# Mutating a minibinder against a CheW-like domain

The binder covers a surface of strands, loops and a little helix on a CheW-like domain-containing protein from Cyanobacteriota. Nonpolar side chains lie there alongside acidic and basic ones.

Target sequence: MLLLLFHLGDERYAIDGTKVVEIIPQVLLRKLYQAPKYVAGVFNYRSKIVPAIDLCYLIGEYPCRHCLSTRIIIVNYPMPDGTTRYLGLMAERVTDTLYKSEEEWMSTEVSSEVAAYFGEMIPEKDGMIQRLRVDKLLSDAQRSWLLPENRSQ

Starting binder, 71 residues: EPYVIVKVDKKTGLIYKEYYYDENGNLIFRIVFFIDPEDLYYPDVDENGKPIEKEGYDYYQYTLSEFKKLQ

A model of the two together, with the target as the first chain:
Amino acid sequence: MLLLLFHLGDERYAIDGTKVVEIIPQVLLRKLYQAPKYVAGVFNYRSKIVPAIDLCYLIGEYPCRHCLSTRIIIVNYPMPDGTTRYLGLMAERVTDTLYKSEEEWMSTEVSSEVAAYFGEMIPEKDGMIQRLRVDKLLSDAQRSWLLPENRSQ
Amino acid sequence: EPYVIVKVDKKTGLIYKEYYYDENGNLIFRIVFFIDPEDLYYPDVDENGKPIEKEGYDYYQYTLSEFKKLQ
């Protein structure tokens, strides 16, 4: 499978490339003043208003640094009705890809009491890479707030 | 093996966009380095996910292994 690699702080993460639509440079975001702090804002993508979340804030409770390599990963976020919605993921050092067979993954079970979005680990020469489960990034409440039902995207 | 098509500006030699494909030729995702305003109004890939080639750009295909060696 082809993985997209990025960083949140000093730690390396991966998501399944098949969940990704496009990686774009940071665009101007319209702030949502009453939104939770992990919401970076909204932007126009292909004539749709798409929310962007700050993954550093969602996972680590600190904002992404706005360096040149900080980018927006646009994903197809799965909805309970089987459709998908665009969601922007702001992440640091979005500069690399990795092709790995499924046999190379190390299973790391994360309890429902910790972080549901952590998946398998990949041992690499420079350290471990933590897979994130895109479909588990948002709780039901967070998803309902950001991606309300019956909204066309 | 997965492959990438790289869109390069003819004048500057800079990579504009990378198109990533699985071994069956399905488009997986794109990496955009420079936003082209035309892409806001017109698709940049055809119905099969292949780049719609534009004047001023060269398009190079590499296997993922080959592309990693260039970087």

All structures and effects on binding are computed, not measured. The binder's third strand pairs with the target backbone at Val21 and Ile23. Each round mutates the best design so far, called the template, and a mutation is carried forward only where stated.

1. Tyr20Glu puts an acid in the binder's second strand, where tyrosine rests against target Leu2 and Thr97. The variant ranks far lower. Glutamate only grazes those residues, and binder Leu64 loses contact with target Tyr99. A charged side chain is probably a poor substitute for a ring covering nonpolar surface.

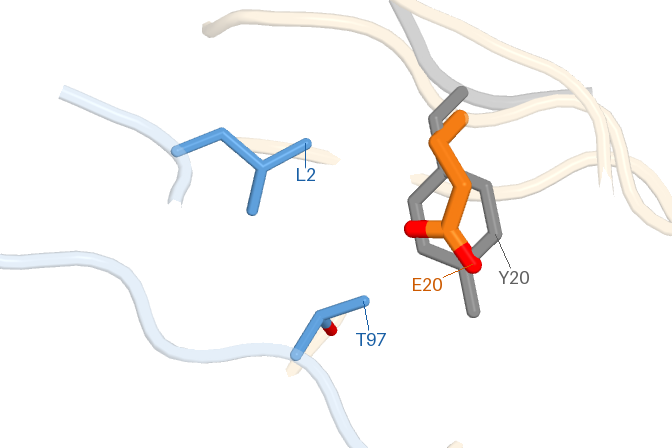
Tyr20Glu, with the old side chain gray, the new one orange, and target Leu2 and Thr97 blue. These views use one predicted model apiece and draw its polar contacts as dashes; the discussion ignores those that don't recur across predictions.

2. Phe29Trp enlarges a third-strand ring that contacts target Leu2, Gly17, Val20, Ile23 and Thr97. By the model, binding becomes much less likely. No reliable pose emerges, so the idea that tryptophan is too bulky remains an inference.

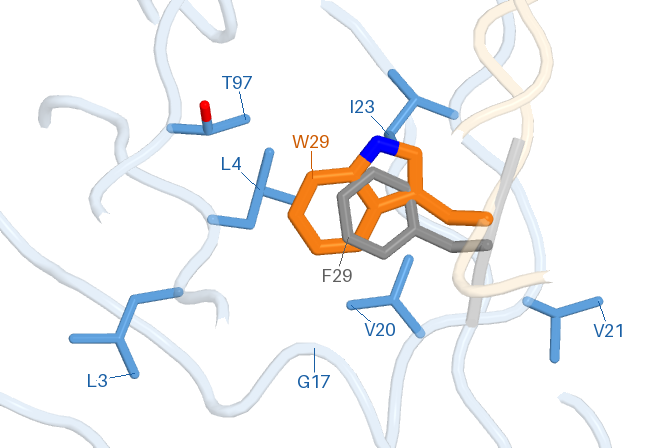
Phe29Trp among target residues including Gly17, Val20 and Ile23.

3. Phe29Met substitutes a flexible, nonpolar chain for the ring in the same patch. This design ranks lower. Methionine keeps target Leu2 and Val20 and reaches Leu4, but gives up Gly17, Ile23 and Thr97. New salt bridges, from binder Lys17 to target Glu22 and binder Asp44 to target Arg46, apparently cannot replace the ring's broad coverage.

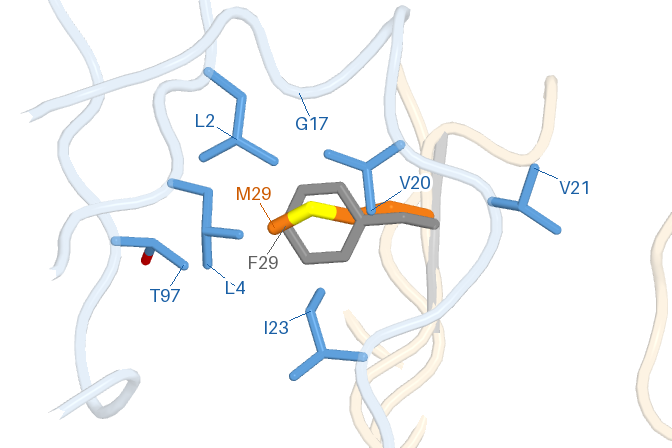
Phe29Met with target Leu2, Leu4, Val20 and their neighbors.

4. Ile28Leu moves the branch point of a third-strand side chain lying against target Leu2, Gly17 and Thr18. The ranking hardly changes. Leucine retains Leu2 and Thr18, which suggests that the Gly17 contact is dispensable here.

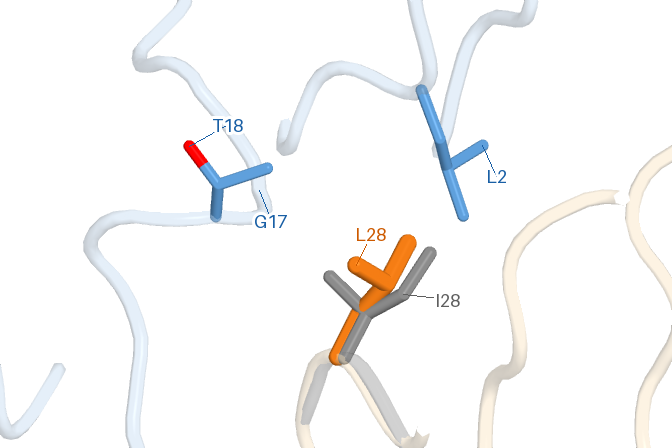
Ile28Leu beside target Leu2, Gly17 and Thr18.

5. Ile31Thr makes a third-strand residue that touches target Ile23 smaller and more polar. The model finds binding about as likely as before. Threonine merely brushes target Ile23 and Arg71, so close packing at this position seems to contribute little.

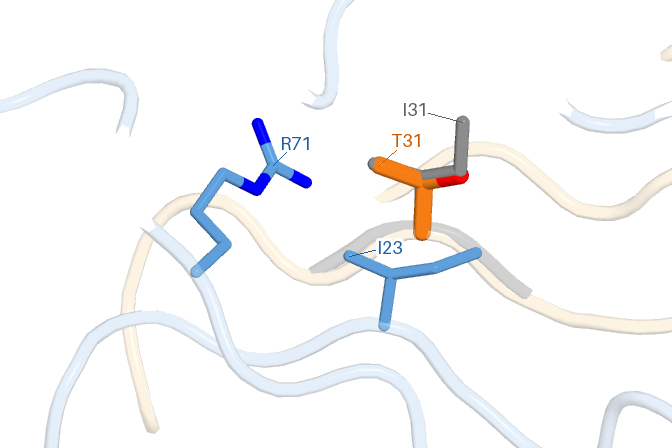
Ile31Thr beside target Ile23 and Arg71.

6. Phe29Glu places a charge where the ring meets target Leu2, Val20 and Ile23. It ranks far below the template. The model cannot place the variant with confidence, but burying a carboxylate among nonpolar groups would be expected to cost hydration with little in return.

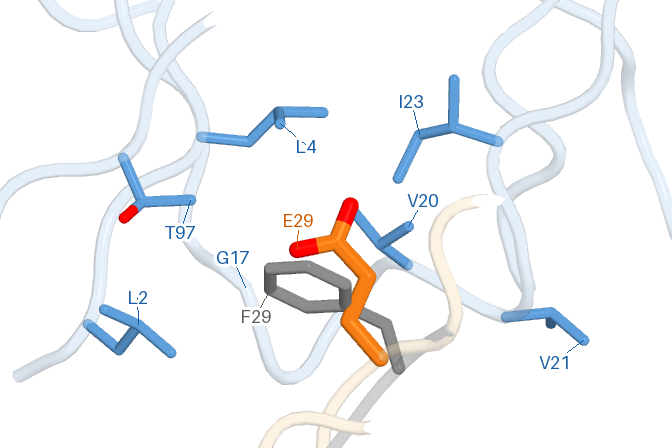
Phe29Glu overlaid on the template's pose, near target Leu2, Val20 and Ile23.

7. Phe29Tyr adds a hydroxyl to that ring, which already reaches target Thr97. The result is much less likely to bind, by the model. Tyrosine hydrogen-bonds to Thr97 and contacts target Leu4, Gly17, Val20 and Ile23. However, both it and binder Tyr20 lose target Leu2, which binder Pro2 now touches. Accommodating the hydroxyl may disturb more packing than one hydrogen bond repays.

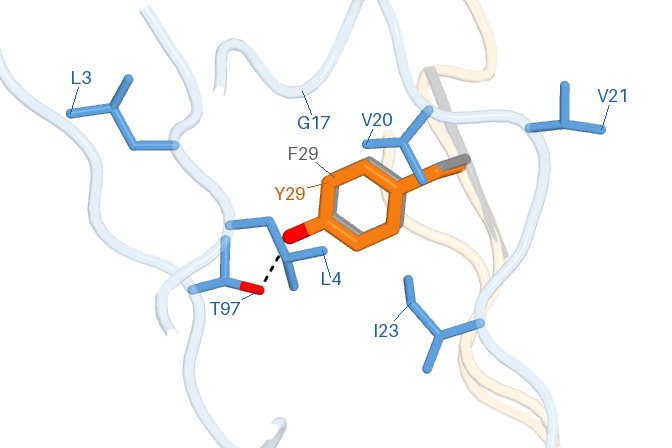
Phe29Tyr with target residues including Leu4, Ile23 and Thr97.

8. Arg30Gly removes a third-strand side chain that forms a salt bridge with target Glu22 but lies near the like-charged target Arg46. This residue's backbone bonds to target Val21 and Ile23. The variant ranks about level with the template. Glycine keeps only the Ile23 bond, while binder Lys17 takes over Glu22, and binder Leu40 and Lys68 gain hydrogen bonds to target Arg46 and Thr97, respectively. These gains and reduced repulsion may offset the losses.

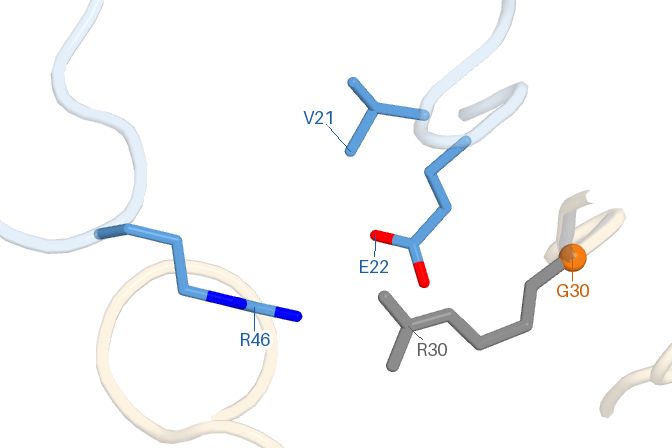
Arg30Gly near target Val21, Glu22 and Arg46.

9. Phe29Leu sets a branched aliphatic chain where the ring spans the patch around target Val20 and Ile23. The ranking falls steeply. Leucine holds only target Gly17 and Val20, and binder Arg30 loses its backbone bond to target Val21. Hydrophobicity alone appears insufficient without phenylalanine's shape.

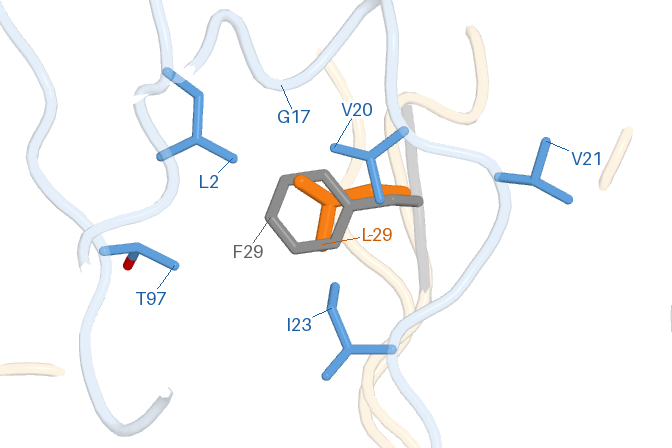
Phe29Leu with target Gly17, Val20, Val21 and surrounding residues.

10. Val32Ile adds a carbon to a third-strand residue that touches target Glu22, Ile24 and Pro25 and pairs with the Ile23 backbone. Predicted binding is essentially unchanged. Isoleucine keeps the backbone bond and Ile24, and binder Ile35 also gains Ile24. Binder Lys17 bridges to target Glu22 but approaches target Arg46. Gains and losses seem to cancel.

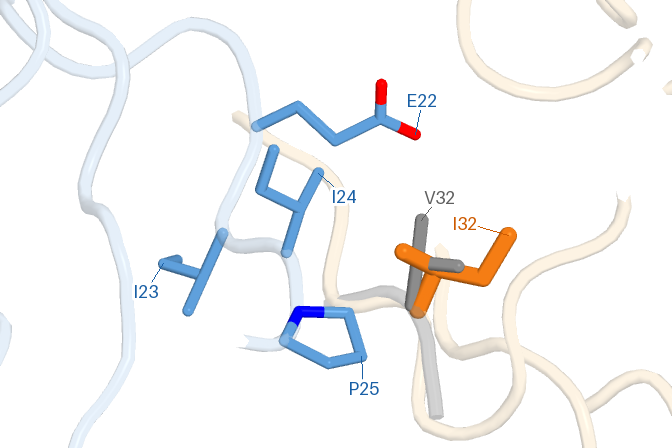
Val32Ile alongside target Glu22, Ile23, Ile24 and Pro25.

11. Ile35Leu reshapes a loop residue that only skims target Pro25 and Val27. The variant ranks higher and becomes the template. Leucine settles against target Ile24 and Pro25. Binder Leu40 now contacts target Tyr45 and bonds to the Arg46 backbone, and binder Pro43 touches Arg46. Binder Val32 loses target Glu22, while binder Asp44 no longer sits near that like charge. Leucine's shape probably helps seat this whole stretch of the binder.

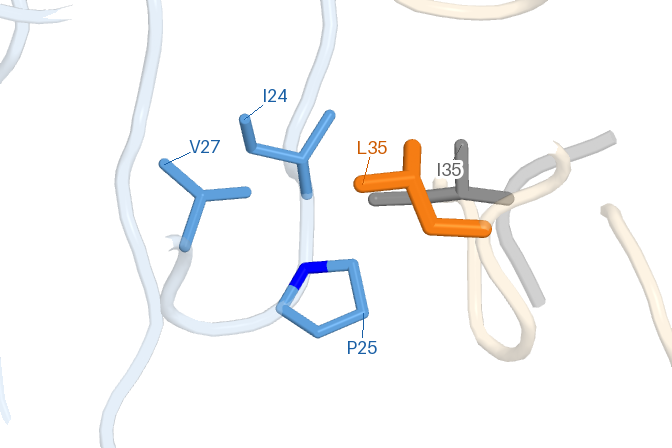
Ile35Leu beside target Ile24, Pro25 and Val27.

12. Tyr42Phe removes the hydroxyl from a loop residue in glancing contact with target Arg46. It ranks much the same as the template. Phenylalanine finds no lasting partner on the target, suggesting that the hydroxyl adds little.

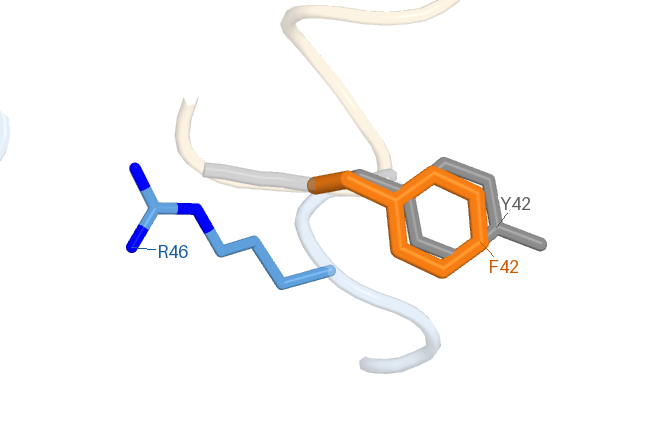
Tyr42Phe near target Arg46.

13. Val32Leu lengthens the residue that, in this template, lies against target Ile24 and Pro25 and bonds to Ile23. The model rates binding more likely, and the mutation is kept. Leucine preserves these contacts and adds a backbone hydrogen bond to target Arg71. Binder Lys17 replaces Arg30 in the salt bridge to target Glu22, also nearing target Arg46. Binder Leu35 shifts from target Ile24 to Val27, and binder Pro43 loosens from Arg46. The benefit may come from the new bond or from this wider resettling.

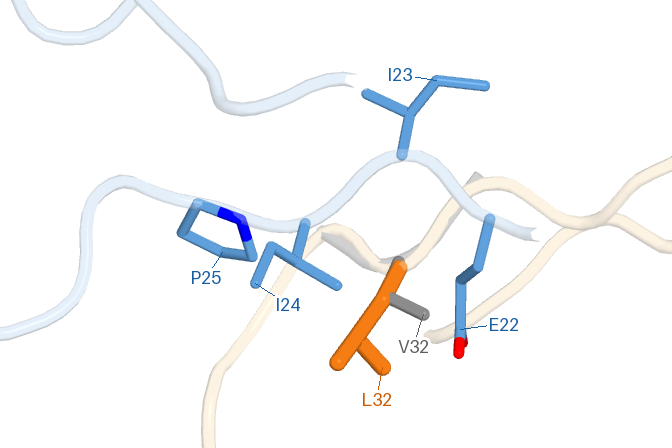
Val32Leu alongside target Glu22, Ile23, Ile24 and Pro25.

14. Leu32Arg introduces a positive charge where leucine covers target Ile24 and Pro25. This ranks much lower. Arginine keeps the Ile23 backbone bond and forms a salt bridge with target Glu22, but loses the packing and the Arg71 bond and approaches target Arg46. Lost contacts and repulsion likely outweigh the ion pair.

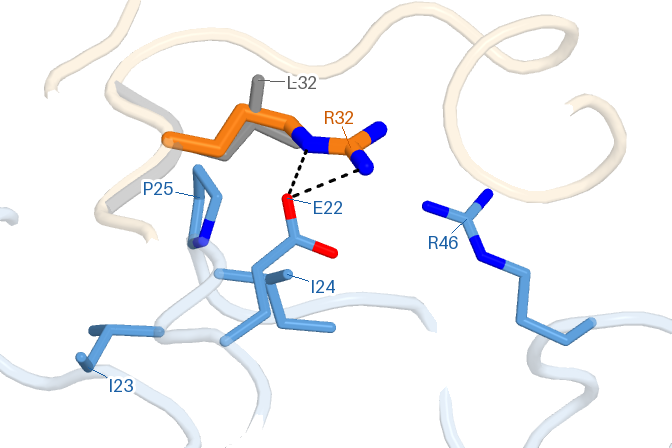
Leu32Arg with target residues including Glu22, Ile24 and Arg46.

15. Leu64Lys changes a second-helix residue resting on target Tyr99. The predicted chance of binding holds steady. Lysine still lies against Tyr99, presumably through its hydrocarbon stem. Binder Lys68 loses its salt bridge to target Asp96 and its bond to the Thr97 backbone, and the contacts do not explain why this costs so little.

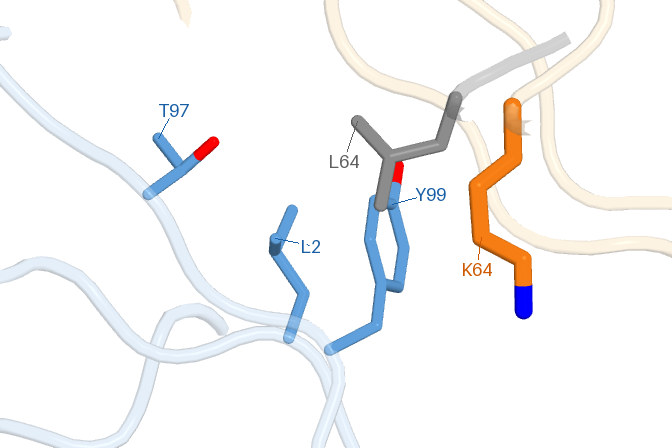
Leu64Lys with target Leu2, Thr97 and Tyr99.

16. Pro43Arg puts a long, basic side chain in a loop position that scarcely reaches target Arg46. The rank stays about the same. Arginine's contact is equally faint, perhaps leaving the two charges room to avoid each other.

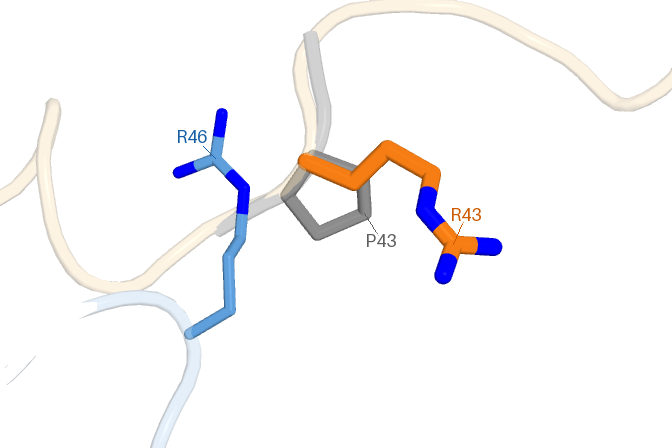
Pro43Arg near target Arg46.

The best design carries Ile35Leu and Val32Leu, ranks higher than the start, and has a confidently predicted interface.

Final binder: EPYVIVKVDKKTGLIYKEYYYDENGNLIFRILFFLDPEDLYYPDVDENGKPIEKEGYDYYQYTLSEFKKLQ

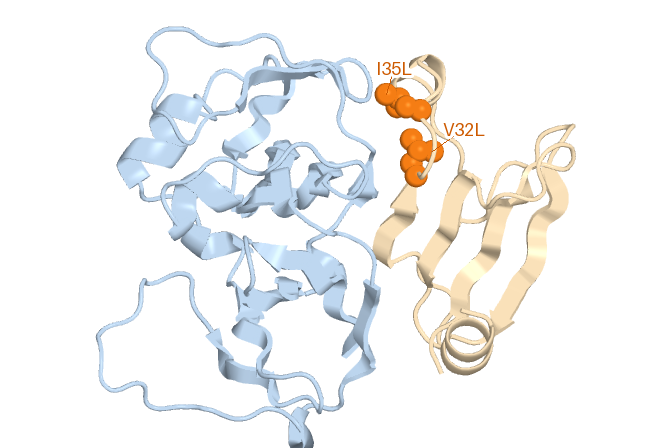
The final complex, with the target pale blue, the binder pale orange, and the Val32Leu and Ile35Leu side chains as orange spheres.

Against this target, the predictions favor a binder strand paired with target Val21 and Ile23 and flanked by well-fitted nonpolar side chains. Binder Phe29 is preferred over every replacement tried, whether larger, aliphatic, hydroxylated or charged, and nearby Tyr20 covers target Leu2 and Thr97 far better than glutamate does. Leucines at binder positions 32 and 35 suit the surface formed by target Ile24, Pro25 and Val27. In the final model, the backbone of binder Asp39, Leu40 and Tyr42 also engages target Arg46.

Binder positions 28, 30, 31, 42, 43 and 64 each tolerate the one substitution tested, without clear gain. The predictions disfavor acids at 20 and 29, arginine at 32, and trading the close packing at these positions for a new salt bridge or hydrogen bond.